# Minibinder design against a DUF2283 domain-containing protein

The target is a DUF2283 domain-containing protein from Actinomycetota.

Target sequence: MSLRAGPYTFNHVTYDGPSDVLYAAIASPGAAAERRPTPEAHVLRFDSRGRFAGIILVSPREQLEREGGVFISLPDGSRARVQGFDRLLGDTNEY

Starting binder sequence: SIREEAQRVRDSFRENVREVFQLAEEGKISKEEAIQKLKGLLKSFESVMLILIGDPKLIAFIKN

The predicted pose of the binder on its target:
Amino acid sequence: MSLRAGPYTFNHVTYDGPSDVLYAAIASPGAAAERRPTPEAHVLRFDSRGRFAGIILVSPREQLEREGGVFISLPDGSRARVQGFDRLLGDTNEY
Amino acid sequence: SIREEAQRVRDSFRENVREVFQLAEEGKISKEEAIQKLKGLLKSFESVMLILIGDPKLIAFIKN
């Protein structure tokens, strides 16, 4: 299961439904040396070499339901729609 | 409940982060001041969410 945003694909995704917080990594859920919040109140994660390594989406289900999409500002400042989250919700939906 | 507390902490984090970016955009705080505020908010969010979530996969991911 993966998510996409701009040129990035996040192959390692973990979603905690009760808290509505999603963690996604490009290569592996590994050590993050640095984190940066975005204007959308999400988090960018960077590895020890300063390379973009993943994201944390804060309240993505709530954002999708209220705003029609989940958006995040990427490291270069461009704003991207997160793709694949609605499919993930369909696979992991709790009754 | 623990679920309600997690949601409140998450919502507070979102609201506070959006405010800091807006103040910086409006020139009401410096970029350096905004960075320090955001670091504090992120640290508080991670600390509390580790306690509230309890999911081993997420805890391992957050602590890295």
């Amino acid at each position: 299961m993966s998510l996409r945003a701009g040129p990035y694909t996040f192959n390692h995704v973990t979603y905690d439904g009760p808290s509505d917080v999603l963690y996604a990594a490009i290569a592996s859920p590994g050590a993050a040396a640095e984190r940066r919040p975005t204007p959308e109140a999400h988090v960018l994660r960077f590895d020890s070499r300063g390379r973009f390594a993943g994201i944390i989406l804060v309240s993505p289900r709530e954002q999708l339901e209220r705003e029609g999409g989940v958006f995040i500002s990427l490291p270069d400042g461009s704003r991207a729609r997160v793709q694949g989250f609605d499919r993930l919700l369909g696979d992991t939906n709790e009754y | 409940s623990i679920r309600e507390e997690a949601q409140r902490v998450r919502d507070s984090f979102r609201e506070n982060v959006r405010e800091v970016f807006q103040l910086a955009e409006e020139g009401k705080i410096s970029k350096e001041e905004a960075i320090q505020k955001l670091k504090g908010l992120l640290k508080s969010f991670e600390s509390v969410m580790l306690i509230l979530i309890g999911d081993p996969k997420l805890i391992a991911f957050i602590k890295n």

Every structure and outcome here is a computed prediction, and none comes from measurement.

## Trial 1: Q7R and L42F

The model's output for Q7R with L42F is weaker binding than the starting design, which remains the baseline. In binder helix 1, R7 adds a hydrogen bond to the backbone of target P18. In helix 2, L42 rests against target R35, P37 and V43, whereas F42 trades P37 for I56. The ring may fit less well, since binder F45 and E46 also lose packing, but neither change is tested alone.

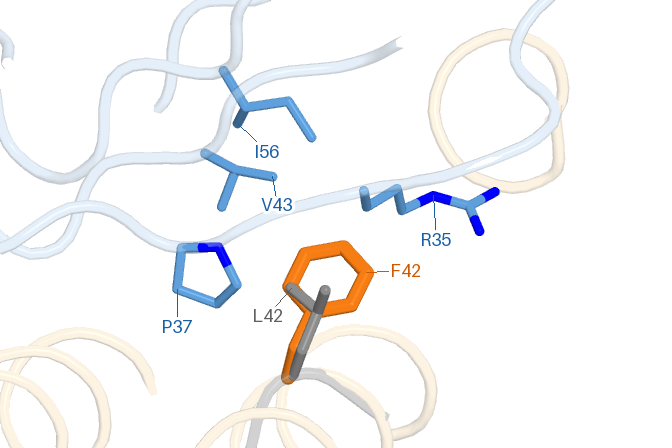
L42F beside target R35, P37, V43 and I56, with the old side chain gray, the new one orange and target residues blue. Throughout, dashed lines are the polar contacts of just the one model drawn; the text goes by what most predictions agree on, which may be fewer bonds.

## Trial 2: F13A and M49L

Relative to the baseline, F13A with M49L is predicted to bind far worse, and both are dropped. The variant cannot be placed reliably, so its contacts are unknown. In the baseline, binder F13 covers target A41 and V58, while M49 only grazes target S19 and V21. Losing the ring's hydrophobic surface is a plausible cause, though M49L may contribute.

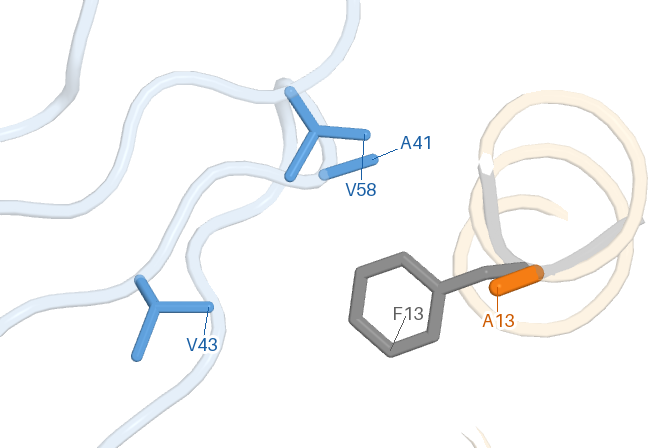
F13A near target A41, V43 and V58, with the variant laid onto the earlier design's pose.

## Trial 3: G54T

Introducing G54T is predicted to raise binding, and this becomes the baseline. G54, in the loop between binder helices 2 and 3, has no lasting contact. T54 hydrogen-bonds to target D16 through both backbone and side chain, and the backbone of binder D55 joins in. The hydroxyl suits a carboxylate partner, and threonine may also steady the loop.

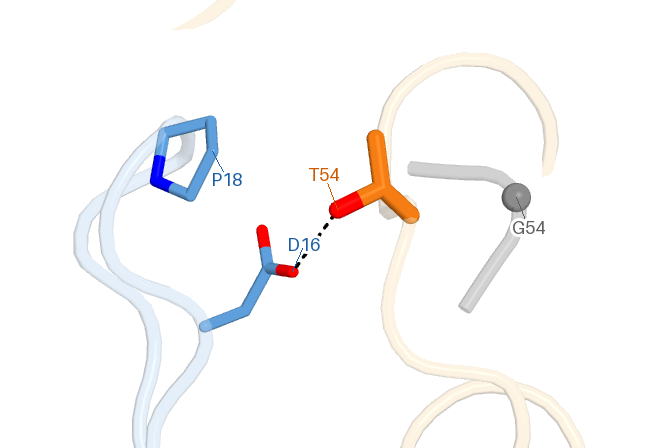
G54T beside target D16 and P18.

## Trial 4: R10K and I62W

For R10K with I62W, the model predicts much improved binding, and both carry forward. Binder K10 keeps hydrogen bonds to target S19 and S59 and adds one to the D20 backbone, but loses arginine's salt bridge with E62. In helix 3, W62 keeps a backbone bond to target R35, adds one to R45 and lays its ring against V21 and I56. Binder L58 also widens its contact. Added hydrophobic burial is an attractive explanation, but the credit belongs to the pair.

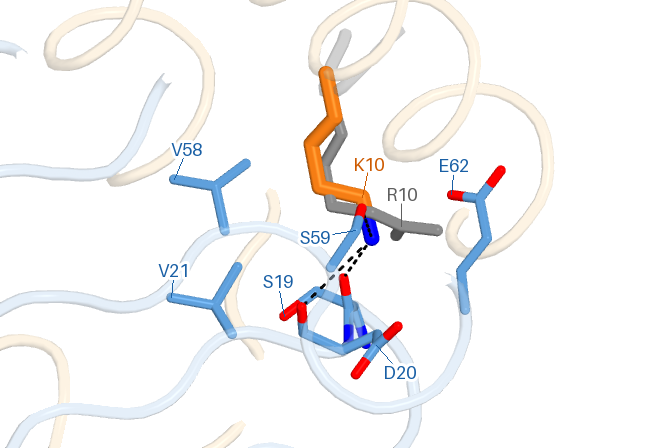
R10K among target S19, D20, V58, S59 and E62.

## Trial 5: K63L

Compared with the baseline, K63L is expected to bind about the same, and it is not kept. Binder K63 only brushes target R35, and L63 finds no regular partner. This helix 3 side chain appears to contribute little to the interface.

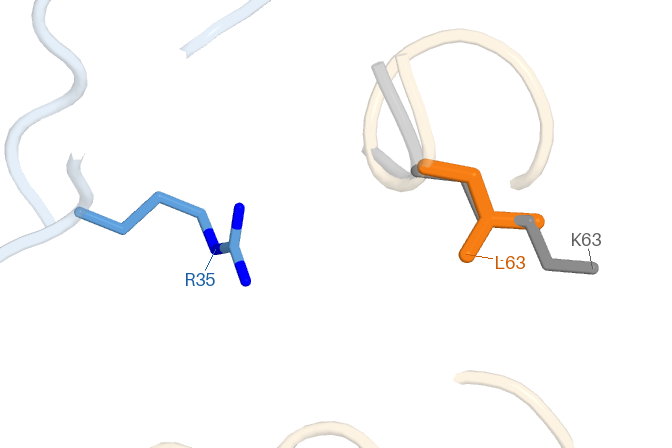
K63L near target R35.

## Trial 6: Q7E, K10R and I53G

Introducing Q7E, K10R and I53G is expected to lower binding sharply, so the baseline stands. Binder E7 loses glutamine's hydrogen bond to target E62, perhaps because the two acids repel. R10 still bonds to target S19 and S59, but not to D20. In the loop, G53 gives up isoleucine's packing against target D16 and probably adds flexibility. Any of these could contribute.

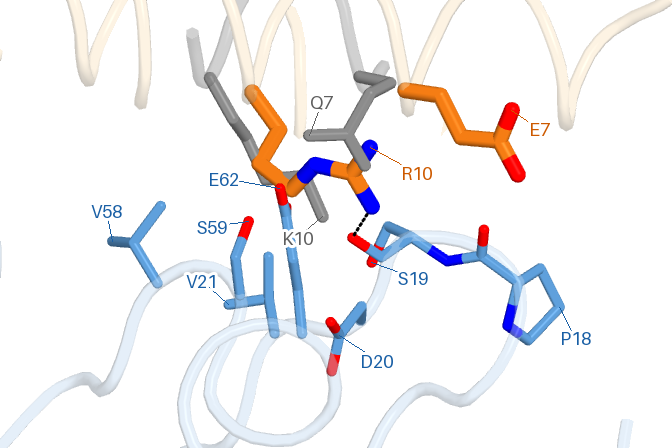
K10R and Q7E near target P18, S19, D20, S59 and E62.

## Trial 7: I53A

The model's output for I53A is greatly impaired binding, and I53 stays. Alanine loses the contact with target D16, and the backbone hydrogen bonds from binder T54 and D55 to D16 vanish too. New contacts in helix 3 do not compensate. Isoleucine's bulk probably holds the loop in position, which would also help explain the result with glycine.

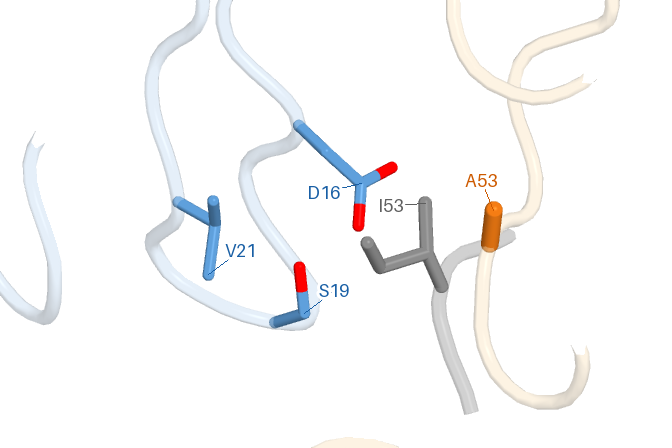
I53A near target D16, S19 and V21.

## Trial 8: R14K and L42A

Relative to the baseline, R14K with L42A is predicted to bind worse, and neither is kept. Binder K14 reproduces arginine's contacts with target A41, S59 and E62. A42 still meets target R35 and P37 but falls short of V43, possibly leaving a gap. Binder Q7 and K10 also lose hydrogen bonds, so the cost cannot be assigned to position 42 alone.

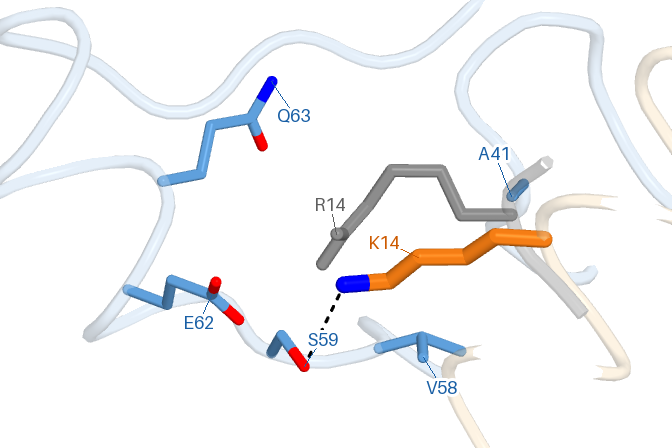
R14K near target A41, V58, S59 and E62.

## Trial 9: L42F, E46Q and N64S

Introducing L42F, E46Q and N64S is predicted to lower binding substantially, leaving the baseline in place. Binder F42 again exchanges target P37 for I56. Neutral Q46 forfeits the salt bridge with target R35. At the binder's C-terminus, S64 replaces backbone bonds to target A32 and R45 with one to R35. Both designs containing F42 fare worse, which casts suspicion on the ring without isolating it.

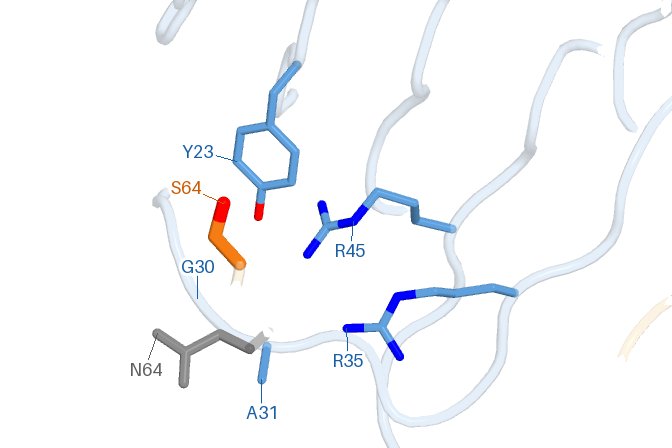
N64S near target Y23, G30, A31, R35 and R45.

## Trial 10: D11W and T54S

For D11W with T54S, the model predicts impaired binding, and both are discarded. Binder W11 removes a negative charge near target E62 but gains no contact. S54 retains a hydroxyl yet loses threonine's hydrogen bonds to target D16 and its packing against P18. Threonine's methyl group may help orient the residue, although W11 could share the blame.

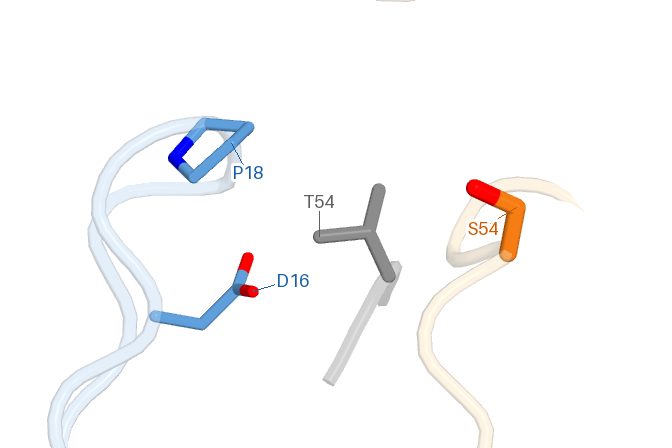
T54S beside target D16 and P18.

## Trial 11: F21K

Compared with the baseline, F21K is expected to bind far worse, so F21 stays. This ring in binder helix 1 lies across target P37, T38 and P39, where lysine makes no lasting contact. Binder F13 and V17 lose their hold on P37 as well. The proline-rich patch seems to need a broad nonpolar partner, which a flexible, charged side chain cannot supply.

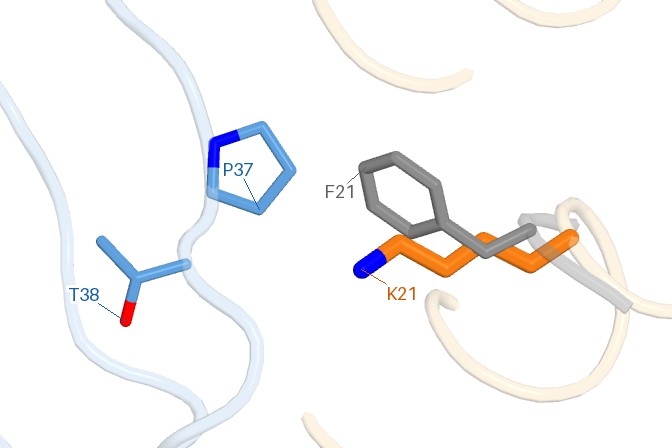
F21K near target P37 and T38, with the old binder laid onto the new pose.

## Trial 12: F13T and F45Y

Introducing F13T and F45Y is expected to lower binding, and the baseline is unchanged. Binder T13 loses phenylalanine's contacts with target P37 and A41. In helix 2, Y45 stays against target V58 and adds packing and a hydrogen bond at A41. Those gains may not repay the missing ring, a reading consistent with the earlier F13A variant.

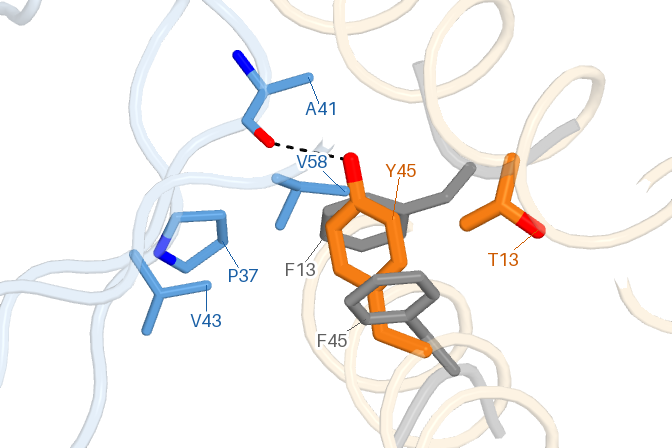
F45Y and F13T near target P37, A41, V43 and V58.

## Trial 13: D11T and K63R

The model's output for D11T with K63R is weaker binding, and neither carries forward. Binder T11 removes the like-charge pairing with target E62, while R63 skims target R35 just as lysine does. Elsewhere, binder T54 and L58 lose contacts. The local interactions do not explain the decline, but neither variant that replaces D11 has helped.

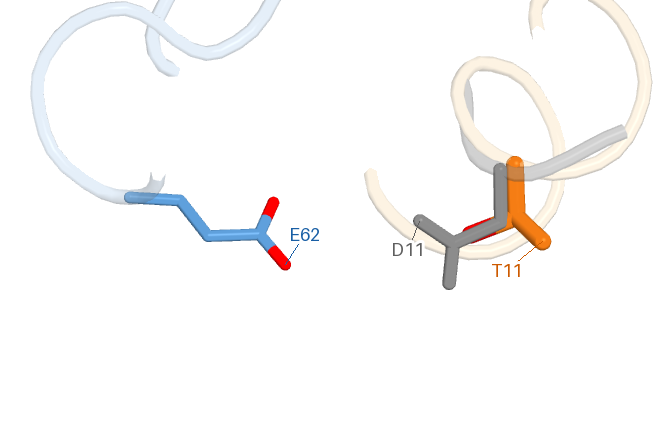
D11T near target E62.

## Trial 14: K10R, D55N and F61A

Relative to the baseline, the combination of K10R, D55N and F61A is predicted to bind better, and it becomes the new baseline. Binder R10 regains its salt bridge with target E62. N55 removes a negative charge beside target D16, keeps its backbone bond there and adds a hydrogen bond to the Y15 backbone. A61 loses target T14 and P29 but retains Y23. Better charge matching may drive the gain. With R10 present both here and in trial 6, its effect cannot be read apart from the accompanying changes.

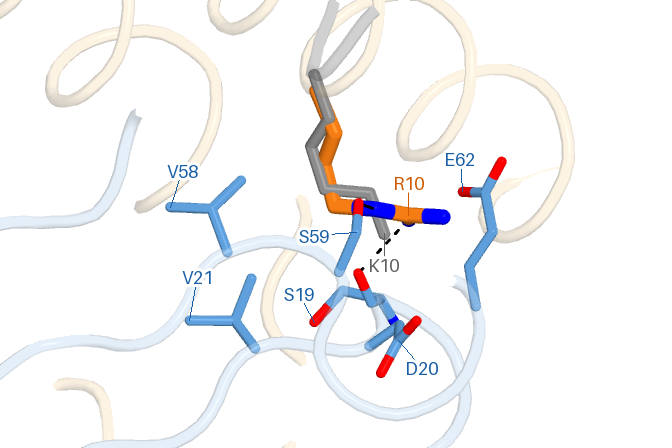
K10R among target S19, D20, V58, S59 and E62.

## Trial 15: K57E

Introducing K57E is predicted to lower binding severely, so K57 stays. Both side chains, in binder helix 3, make only glancing contact with target T14, so direct contacts do not account for the drop. The charge reversal may be unfavorable near the target strand carrying D16. Distant helix 1 also loses contacts with target S19, D20 and E67.

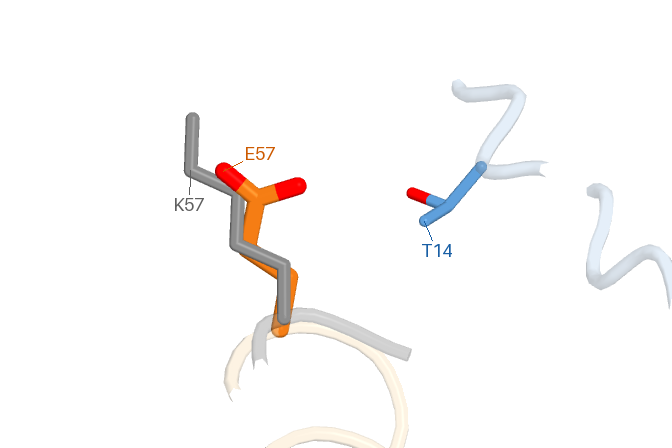
K57E near target T14.

## Trial 16: R18Q and N64L

For R18Q with N64L, the model predicts improved binding, and both enter the baseline. Binder position 18 remains marginal, near target P39. L64 exchanges backbone bonds to target A32 and R45 for packing against P29 and G30, a loop surface suited to a nonpolar side chain. Binder A61 also reaches P29, and R14 bonds to the backbones of target E40 and V58. The new packing may help, but the changes are not separated.

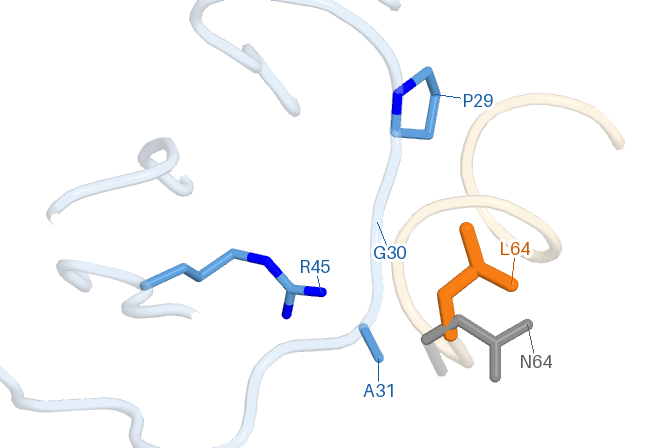
N64L near target P29, G30, A31 and R45.

## Trial 17: L58S and L64H

Compared with the baseline, L58S with L64H is expected to bind much worse, and both are dropped. Binder L58 spans target T14, Y15, D16, L22 and Y23. Serine reaches only D16, albeit with a hydrogen bond, and binder I53 and T54 lose contacts there. H64 keeps target P29, loses G30 and bonds through its backbone to R45. Removing leucine's broad packing at position 58 is the likelier cause, though it is not isolated.

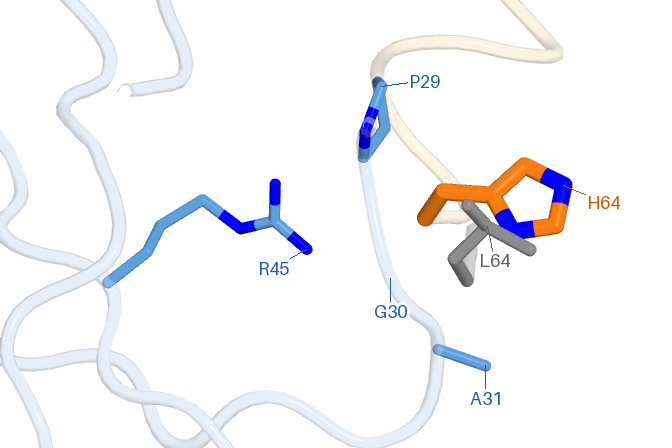
L64H near target P29, G30, A31 and R45.

## Trial 18: M49N and I53N

Introducing M49N and I53N is expected to lower binding greatly, and the baseline holds. The binder adopts a different pose, with N49 against target P39 instead of methionine's partner V21, and N53 detached from target D16. Two polar side chains probably cannot replace this nonpolar packing. Every design that replaces I53 suffers a large predicted loss.

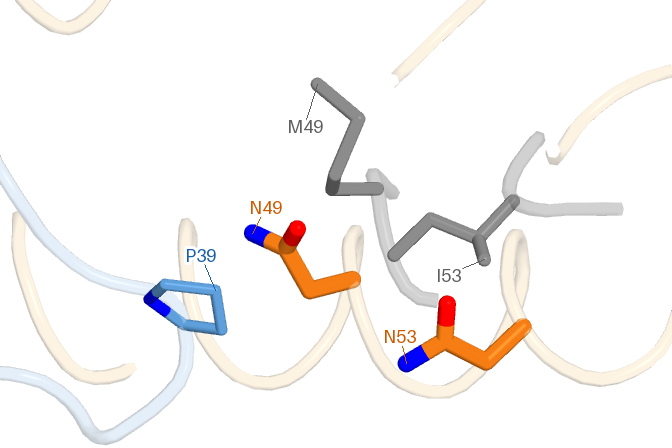
M49N and I53N with target P39, the old binder laid onto the new pose.

## The final design

The best design is that of trial 16, carrying R18Q, G54T, D55N, F61A, I62W and N64L. It has a confidently modelled interface and is predicted to bind far better than the start.

Final binder sequence: SIREEAQRVRDSFRENVQEVFQLAEEGKISKEEAIQKLKGLLKSFESVMLILITNPKLIAAWKL

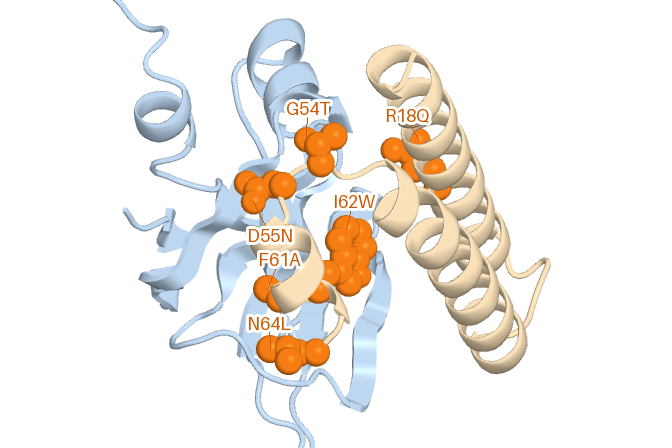
The final complex, with the target pale blue, the binder pale orange and side chains that differ from the start as orange spheres.

## What this target wants

The predictions favor nonpolar cover over target P37 to V43 and V58, supplied by binder F13, V17, F21, L38, L42 and F45. The case for a ring at position 21 is clearest, since it is tested alone. Around this patch, binder R10 bonds to target S19, S59 and E62, R14 to the target backbone, and E46 to target R35.

At target D16, they favor a well-supported binder loop, with bulky I53, hydrogen-bonding T54 and neutral N55. Single changes support I53 and T54, while N55 rests on a combined trial. Beyond the loop, the favored design puts binder L58 against the target strands, W62 against V21 and I56, and L64 against P29 and G30. Position 61 can be small, and position 63 tolerates leucine.

The models argue against small or polar residues at binder position 53, lysine at 21 and glutamate at 57. Combined trials also caution against shrinking F13 or L58 and resizing L42. A new hydrogen bond seldom appears to repay lost packing on this target.